Nanobody edits against an endonuclease from unclassified Verrucomicrobiota

A tyrosine one residue from the end of the target chain marks the site studied here. It lies in a helix, near a β-strand whose backbone is available for pairing with a binder loop. The target is an endonuclease from unclassified Verrucomicrobiota, possibly a single domain of the protein, and the binder is a 124-residue nanobody (VHH). All structures and effects described here come from computation, and none has been measured experimentally.

Target sequence: MFHVYVLRSSKNGRRYIGSCQNIADRVRQHNNGVSKATRPGIPWSFIHTETFSTRAEAVRKEQYFKTGRGRDELNRLYW

Starting nanobody sequence: QVQLVESGGGLVQPGGSLRLSCAASGFTESIETFAWFRQAPGKEREGVSWLNTLVDITTYVDSVKDRFTISRHNANNTVYLQMNMLKPEDTAIYYCAASRIYSIRRRASLFSYWGQGTQVTVSS

In silico complex, binder last:
Amino acid sequence: MFHVYVLRSSKNGRRYIGSCQNIADRVRQHNNGVSKATRPGIPWSFIHTETFSTRAEAVRKEQYFKTGRGRDELNRLYW
Amino acid sequence: QVQLVESGGGLVQPGGSLRLSCAASGFTESIETFAWFRQAPGKEREGVSWLNTLVDITTYVDSVKDRFTISRHNANNTVYLQMNMLKPEDTAIYYCAASRIYSIRRRASLFSYWGQGTQVTVSS
Repeated sequence: MFHVYVLRSSKNGRRYIGSCQNIADRVRQHNNGVSKATRPGIPWSFIHTETFSTRAEAVRKEQYFKTGRGRDELNRLYW
Repeated sequence: QVQLVESGGGLVQPGGSLRLSCAASGFTESIETFAWFRQAPGKEREGVSWLNTLVDITTYVDSVKDRFTISRHNANNTVYLQMNMLKPEDTAIYYCAASRIYSIRRRASLFSYWGQGTQVTVSS
């Protein structure tokens, strides 16, 4: 299974959008400082995740959340 | 497609206990969230408890906290709601629900799969 996730930083309130096959491992990696892009916002927590059976579906949803329409949707729900 | 079937409802005295079961079948590996909702006569359906299957986090509405426990048995794809210290206010139809989405908003509109419901009645 493939997952799209939205994180929120408790430090600065920013969002981060990604995809993975293991949600728990991925957020732990972000909070351990493995990824440069998310390091300034540690610690991070899930606010939204979605599961898909294919990588293509997950990538497509990740890209949607990174569009203007996707960002507006997330803002209405969480910001 | 996912199907959910609830069982375990019934009539119980105040202070009593019941255990609800939700048997899940179909493409259940896509489910991130299982939840129990309830609807009392003349009221809107409200959330009771949520289980995130990816990280095994459980959440409860304040009114049932420390009395109700949601759990999951992976071998038989069954989700449970153990209800202790039942009160007349807990009288409702209880629904099992499931979603491919986890959200901190926990709203009913985020759930795509619903059981038919099971009646719980708490009266003396």

Residues are numbered sequentially along each chain, not by an antibody numbering scheme. In the starting model, the nanobody's CDR3 runs along the target strand, with Arg100, Tyr102 and Ile104 forming backbone-to-backbone hydrogen bonds with target Thr51, Thr49 and Ile47, respectively. Binder Ser103, Ile104 and Arg105 meet the target's Tyr78. In CDR1, Glu32 hydrogen-bonds to the same strand and Phe27 rests against target Met1. In CDR2, Leu54 contacts target His3 and Ile23, and Val55 contacts target Ala24 and Phe46.

Every edit is to the nanobody. Each mutant is built from, and compared with, the best design so far, called the parent.

1. Ala108Glu is computed to be neutral. Position 108 lies in CDR3 beyond the stretch that pairs with the target, and neither alanine nor glutamate makes a lasting contact there. The added negative charge apparently has no partner across the interface, and the starting design remains the parent.

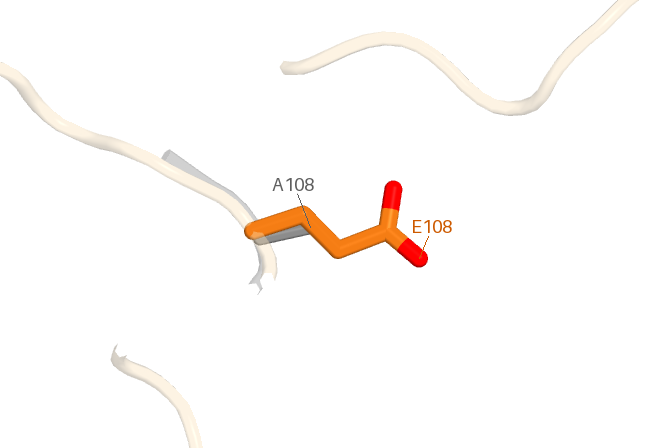
Ala108Glu, with no target residue near enough to draw; in the close-ups the old side chain is gray, the new one orange and target residues blue. Here and below, any dashes link polar atoms that lie close in one sampled model; the discussion ignores those that don't recur across predictions.

2. Asn52His/Tyr102Trp is computed to be favorable, and this mutant becomes the parent. In CDR2, Asn52 had no consistent contact, whereas His52 hydrogen-bonds to target Thr49. In CDR3, Trp102 keeps the backbone pairing with Thr49 and adds side-chain contact with target Phe46 and Ile47, a nonpolar surface well suited to the larger indole ring. Binder Glu32 also gains a hydrogen bond to target His3, and Val55 reaches target Ile23. Both edits offer a plausible benefit, but because they arrive together, neither can be credited alone.

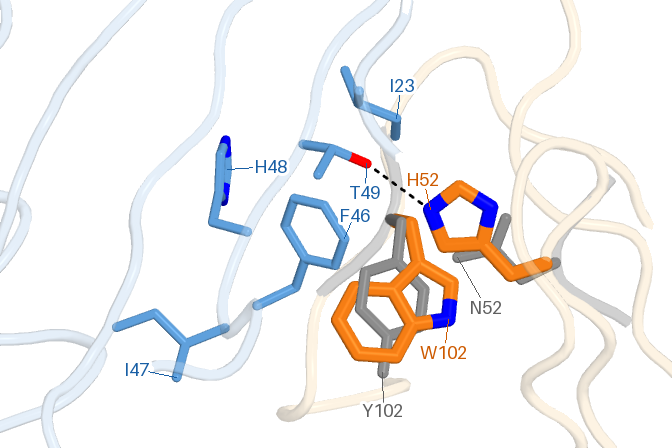
Asn52His/Tyr102Trp, shown with target Ile23, Phe46, Ile47, His48 and Thr49.

3. Ala108Glu, now made in the parent carrying His52 and Trp102, is again computed to have no appreciable effect. Residue 108 still does not engage the target. A contact appears between binder Glu29 and target Met1, away from the edit, without changing the overall result. The parent keeps Ala108.

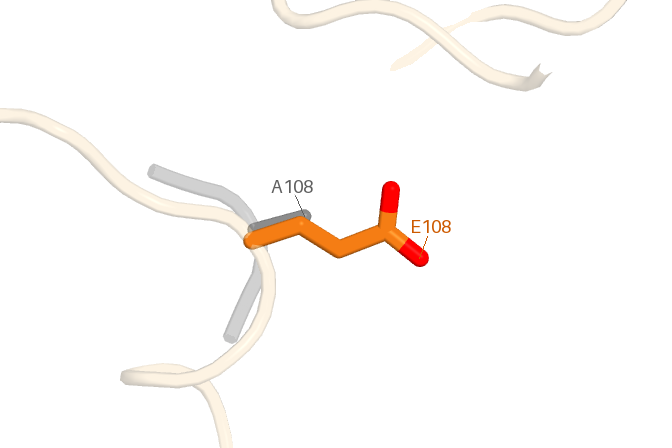
Ala108Glu in the His52/Trp102 background, with no target residue within drawing range.

4. Arg106Pro is computed to be favorable and is carried forward. Neither side chain at this CDR3 position holds a contact with the target, so any benefit is presumably indirect. Binder Trp102 extends its contact to target His48, while in CDR1 Phe27 leaves Met1 and Glu32 loses its close fit against Thr49 and a hydrogen bond to Thr51. These mixed changes do not clearly explain the gain. Proline restricts backbone rotation, and one possibility is that it steadies the loop just past the segment that meets the target.

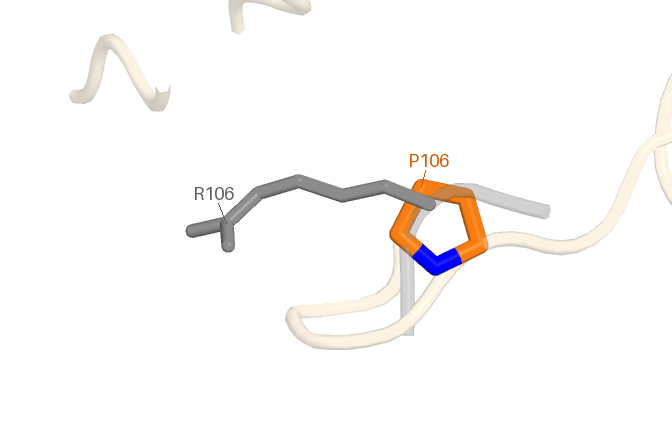
Arg106Pro, with no target residue close enough to be shown.

5. For Ile104Pro, the computed effect is unfavorable. In the parent, this CDR3 isoleucine pairs its backbone with target Ile47 and lays its side chain against both Ile47 and Tyr78. Proline still touches Ile47 but loses the backbone hydrogen bond and the Tyr78 contact. The neighboring Ser103 also loses its hydrogen bond to Tyr78, and Trp102 withdraws from His48. Proline has no amide hydrogen to donate and fits poorly within a paired strand, which probably accounts for much of the cost. Ile104 is retained.

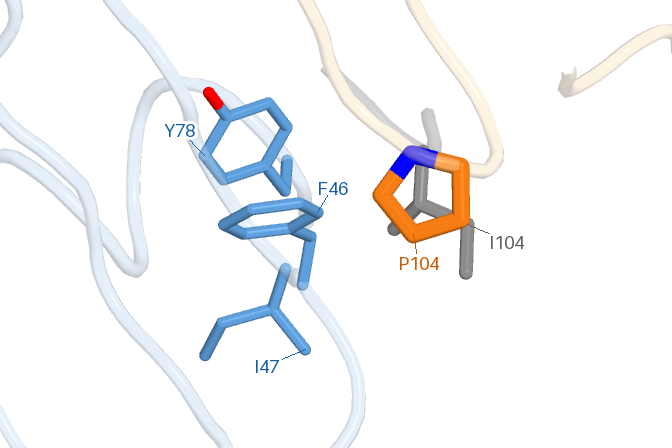
Ile104Pro, shown with target Phe46, Ile47 and Tyr78.

6. Ser103Ile is computed to be strongly unfavorable and is not adopted. The parent's serine sits between two CDR3 residues that pair with the target strand, and it hydrogen-bonds to target Tyr78. With isoleucine here, the nanobody cannot be placed reliably on the target, so no new contacts can be described. The edit removes a hydroxyl and adds a branched nonpolar group, and either the lost bond or crowding could be responsible.

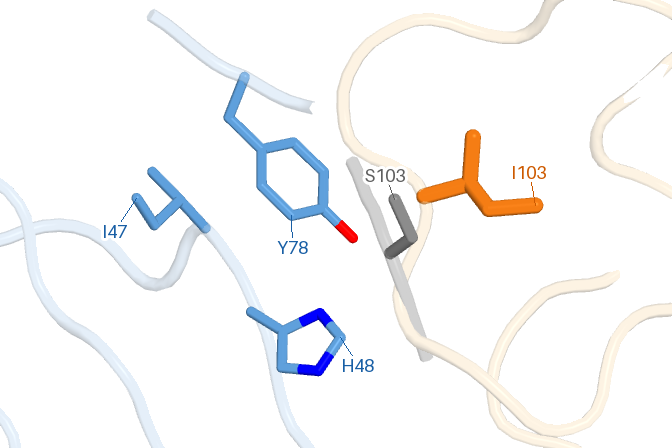
Ser103Ile, shown with target Ile47, His48 and Tyr78.

7. Ile104Ala is computed to be unfavorable, leaving the parent unchanged. Alanine preserves the backbone hydrogen bond and some contact with target Ile47, but its methyl group does not reach Tyr78. Several CDR1 contacts return, including that of Phe27 with target Met1, without making up the difference. Since the backbone pairing survives, this mutant suggests that the nonpolar bulk of Ile104 has a value of its own, bridging the target's strand and its terminal helix.

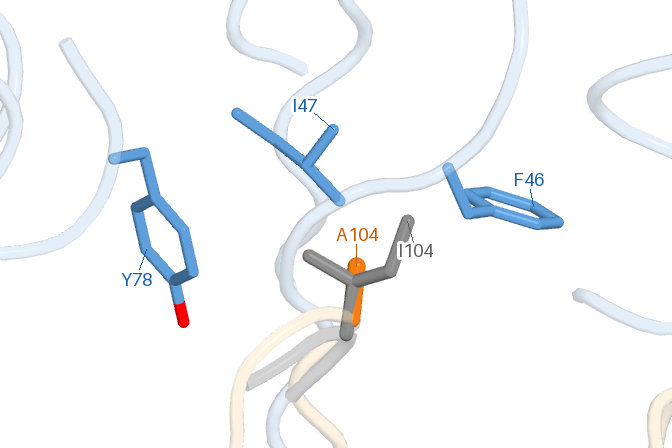
Ile104Ala, shown with target Phe46, Ile47 and Tyr78.

8. With Arg105Trp, the computed effect is strongly unfavorable. Arg105 in CDR3 hydrogen-bonds to the backbone of target Leu77, although it also lies near the like charge of target Arg8. Tryptophan removes that potential repulsion but loses the hydrogen bond and only grazes Tyr78. The same CDR1 contacts return as with Ile104Ala, again without compensating. A long, flexible donor appears to suit the end of the target helix, where backbone carbonyls are typically exposed, much better than a rigid aromatic ring does. Arg105 stays.

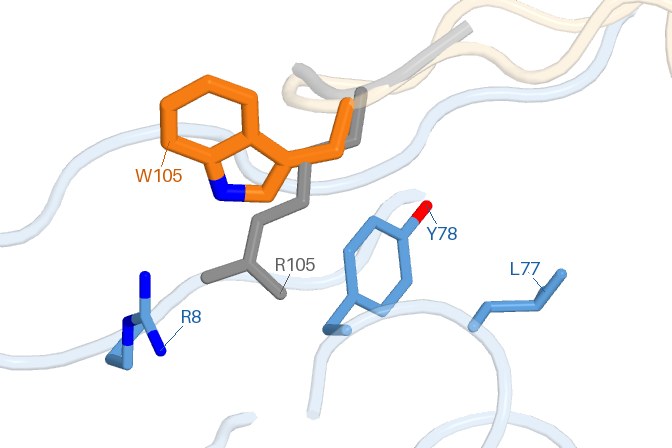
Arg105Trp, shown with target Arg8, Leu77 and Tyr78.

9. Ser103Tyr is computed to be strongly unfavorable. As with isoleucine, the serine's hydrogen bond to target Tyr78 gives way to a model with no dependable binding arrangement. Tyrosine has a hydroxyl, but carries it at the far end of a large ring, so that group alone is evidently not enough. Together, the two substitutions suggest that the position needs a small side chain with its polar group close to the backbone. The parent keeps Ser103.

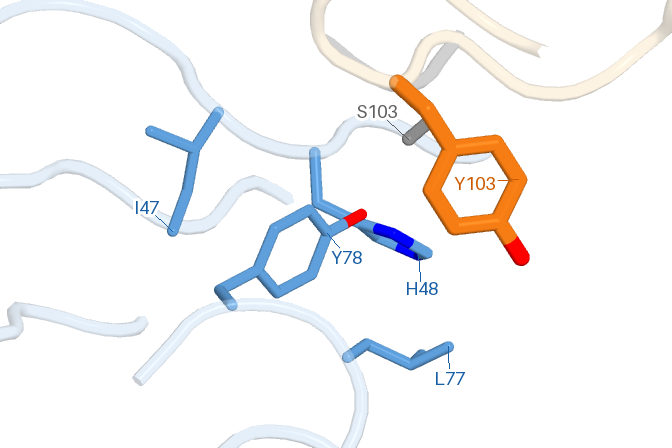
Ser103Tyr, shown with target Ile47, His48, Leu77 and Tyr78.

10. Leu54Gln is computed to be favorable, and the mutant becomes the new parent. At this stage Leu54 in CDR2 touches only target Ile23, whereas glutamine contacts both Ile23 and His3. Its longer, unbranched chain and polar tip may better suit a surface that is part aliphatic and part histidine, although no hydrogen bond from Gln54 is seen. Next door, Val55 regains contact with target Ala24. In CDR1, Phe27 returns to Met1, and Glu32 gives up its contacts with Glu50 while settling against Thr49.

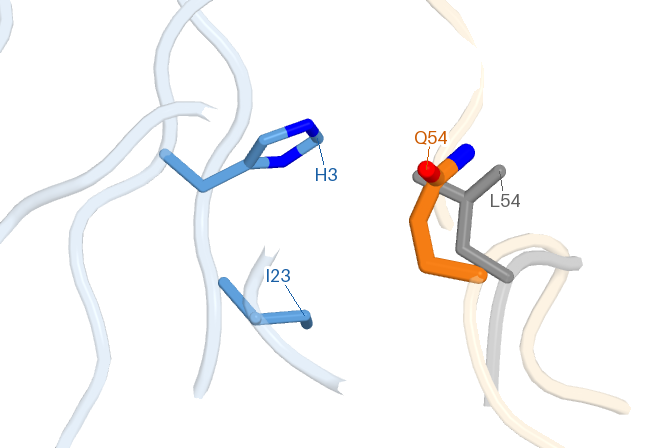
Leu54Gln, shown with target His3 and Ile23.

11. Ile104Pro, repeated in the Gln54 parent, is once more computed to be unfavorable and is discarded. This time proline maintains contact with both target Ile47 and Tyr78. The backbone hydrogen bond to Ile47 is still lost, as are the Ser103 bond to Tyr78 and the Trp102 contact with His48. Set beside Ile104Ala, the result implies that position 104 needs both a backbone able to pair and a side chain large enough to reach Tyr78.

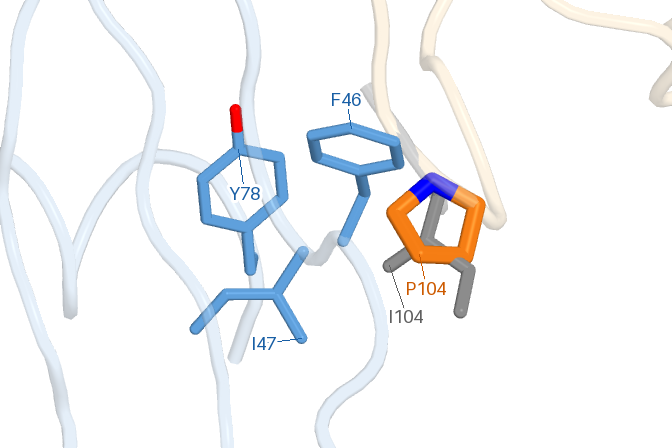
Ile104Pro in the Gln54 background, shown with target Phe46, Ile47 and Tyr78.

12. The double edit Glu29Ile/Arg100Trp is computed to be unfavorable. In CDR1, Glu29 touched target Met1, but isoleucine makes no persistent contact; Phe27 also leaves Met1, and Ser30 moves against it. In CDR3, Trp100 keeps the backbone pairing with target Thr51 but lacks the arginine's additional hydrogen bond to that residue's backbone and its close contact there. Both edits replace a charged side chain with a hydrophobic one and make no new contact of their own. The cost cannot be divided between them, and neither is kept.

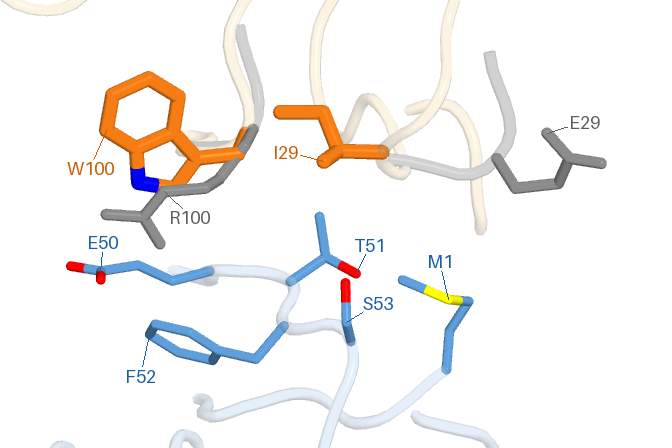
Glu29Ile/Arg100Trp, shown with target Met1, Glu50, Thr51, Phe52 and Ser53.

13. Val55Pro/Ser103Leu is computed to be strongly unfavorable. In the parent, Val55 of CDR2 sits against a nonpolar patch formed by target Ile23, Ala24 and Phe46, and Ser103 bonds to Tyr78. The mutant yields no trustworthy model of the complex and is dropped. Leucine at 103 could be enough to explain this, given the results for isoleucine and tyrosine, so the effect of proline at 55 remains unknown.

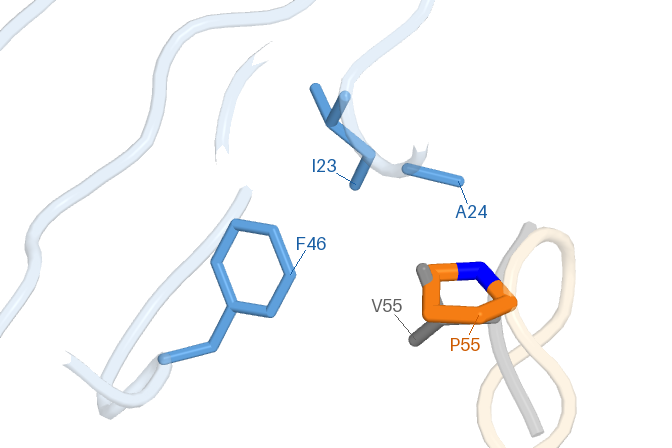
Val55Pro, with the mutant overlaid on the parent's pose, shown with target Ile23, Ala24 and Phe46.

14. Phe27Tyr is computed to be neutral. Tyrosine rests against target Met1 just as phenylalanine does, and its added hydroxyl finds no hydrogen-bonding partner on the target. The two rings appear interchangeable at this CDR1 position, and the parent keeps Phe27.

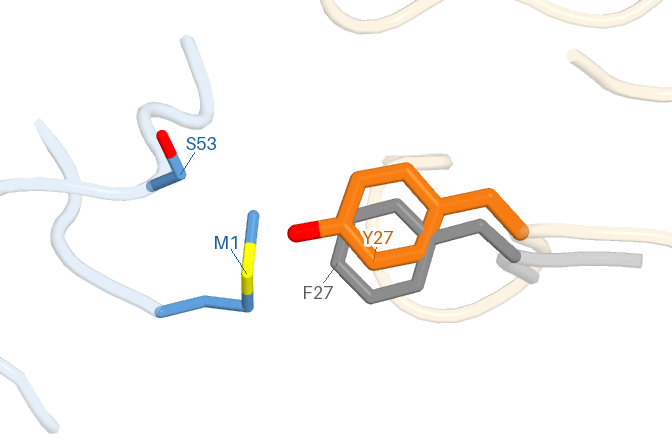
Phe27Tyr, shown with target Met1 and Ser53.

15. For Glu29Asp, the computed result is essentially unchanged. Aspartate keeps the negative charge on a shorter side chain, and the contact with target Met1 dwindles to a light brush against Met1 and Thr51. The reach of Glu29 therefore seems to contribute little. The edit is not carried forward.

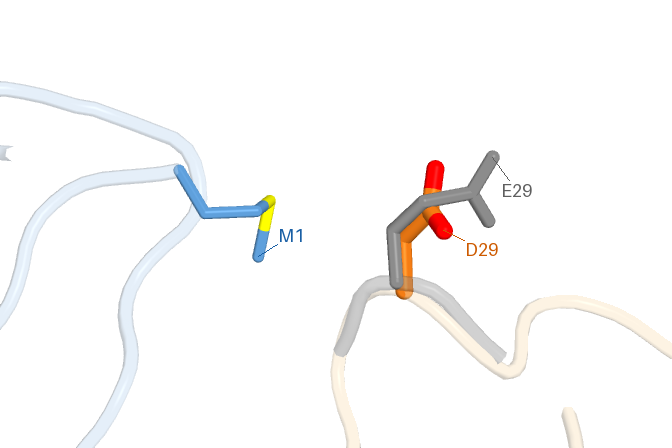
Glu29Asp, shown with target Met1.

16. Phe27Met is computed to make no real difference, and the parent stands. Methionine does not sustain the contact that phenylalanine makes with target Met1. That contact has come and gone in earlier mutants regardless of their outcome, which is consistent with a loose, peripheral interaction at the target's N-terminus.

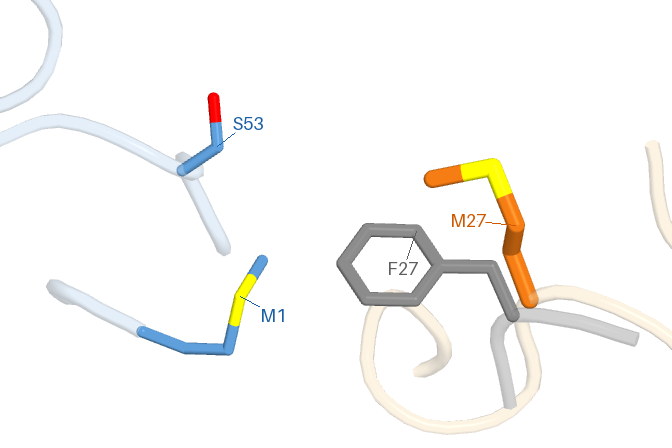
Phe27Met, shown with target Met1 and Ser53.

17. Phe27Leu is likewise computed to be neutral and is not adopted. Leucine also loses touch with target Met1. Elsewhere, binder Glu32 recovers its contact and its hydrogen bond to the backbone of target Glu50, while Arg100 fits less closely against Thr51. With tyrosine, methionine and leucine all tolerated, position 27 does not appear to require an aromatic ring.

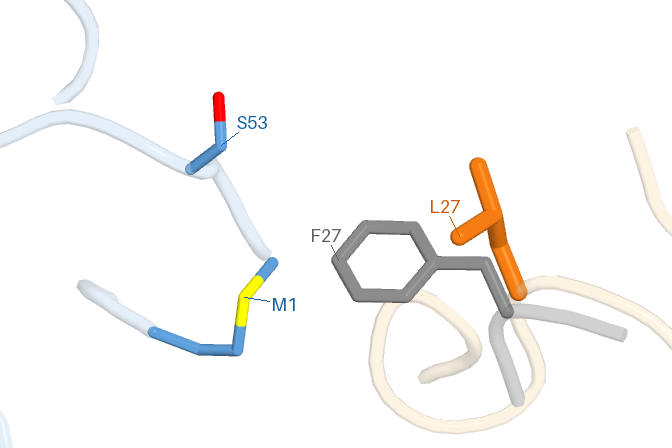
Phe27Leu, shown with target Met1 and Ser53.

18. Val55Trp/Trp102Phe is computed to be strongly unfavorable, and the parent is retained. Val55 and Trp102 both contact target Phe46, the former alongside Ile23 and Ala24 and the latter alongside Ile47 and His48. The mutant has no reliably predicted position on the target. Tryptophan may be too large for the space that valine fills, and phenylalanine may cover the strand less fully than tryptophan does, but the two effects are not separated.

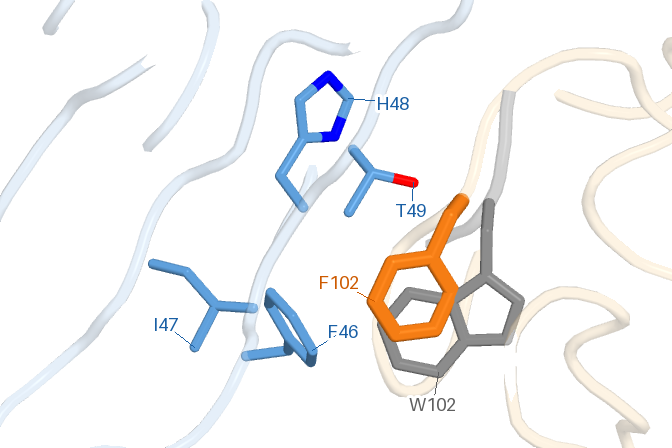
Trp102Phe, shown with target Phe46, Ile47, His48 and Thr49.

The best design overall is mutant 10, which carries Asn52His/Leu54Gln/Tyr102Trp/Arg106Pro. It is computed to be far more favorable than the starting nanobody, and its interface is predicted with confidence.

Final nanobody sequence: QVQLVESGGGLVQPGGSLRLSCAASGFTESIETFAWFRQAPGKEREGVSWLHTQVDITTYVDSVKDRFTISRHNANNTVYLQMNMLKPEDTAIYYCAASRIWSIRPRASLFSYWGQGTQVTVSS

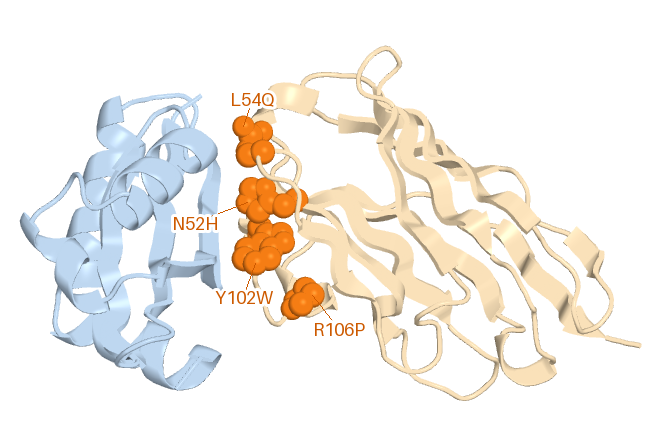
The whole final complex, with the target in pale blue, the binder in pale orange and the side chains that differ from the start as orange spheres.

For this target, the predictions favor a CDR3 that pairs its backbone with target Ile47, Thr49 and Thr51 through binder positions 104, 102 and 100. Along that stretch they favor a small hydrogen-bonding serine at 103 for Tyr78, a sizable aliphatic residue at 104 spanning Ile47 and Tyr78, and arginine over tryptophan at 105, although the Arg105 bond to Leu77 is not among the final model's steady contacts. Proline is favored at 106, just outside the paired segment.

The best model also has tryptophan at 102 covering target Phe46 to His48, histidine at 52 bonding to Thr49, arginine at 100 against Thr51 and valine at 55 on the Ile23, Ala24 and Phe46 patch, though these positions were changed only in paired edits. Glutamine is preferred to leucine at 54, beside target His3 and Ile23. Binder Glu32, never edited, hydrogen-bonds to His3 and Thr49. Positions 27 and 108 tolerate the substitutions tried, as does 29 for aspartate, but show no gain. The changes predicted to weaken binding, and so best avoided, are bulky side chains at 103, proline or alanine at 104, and tryptophan at 105.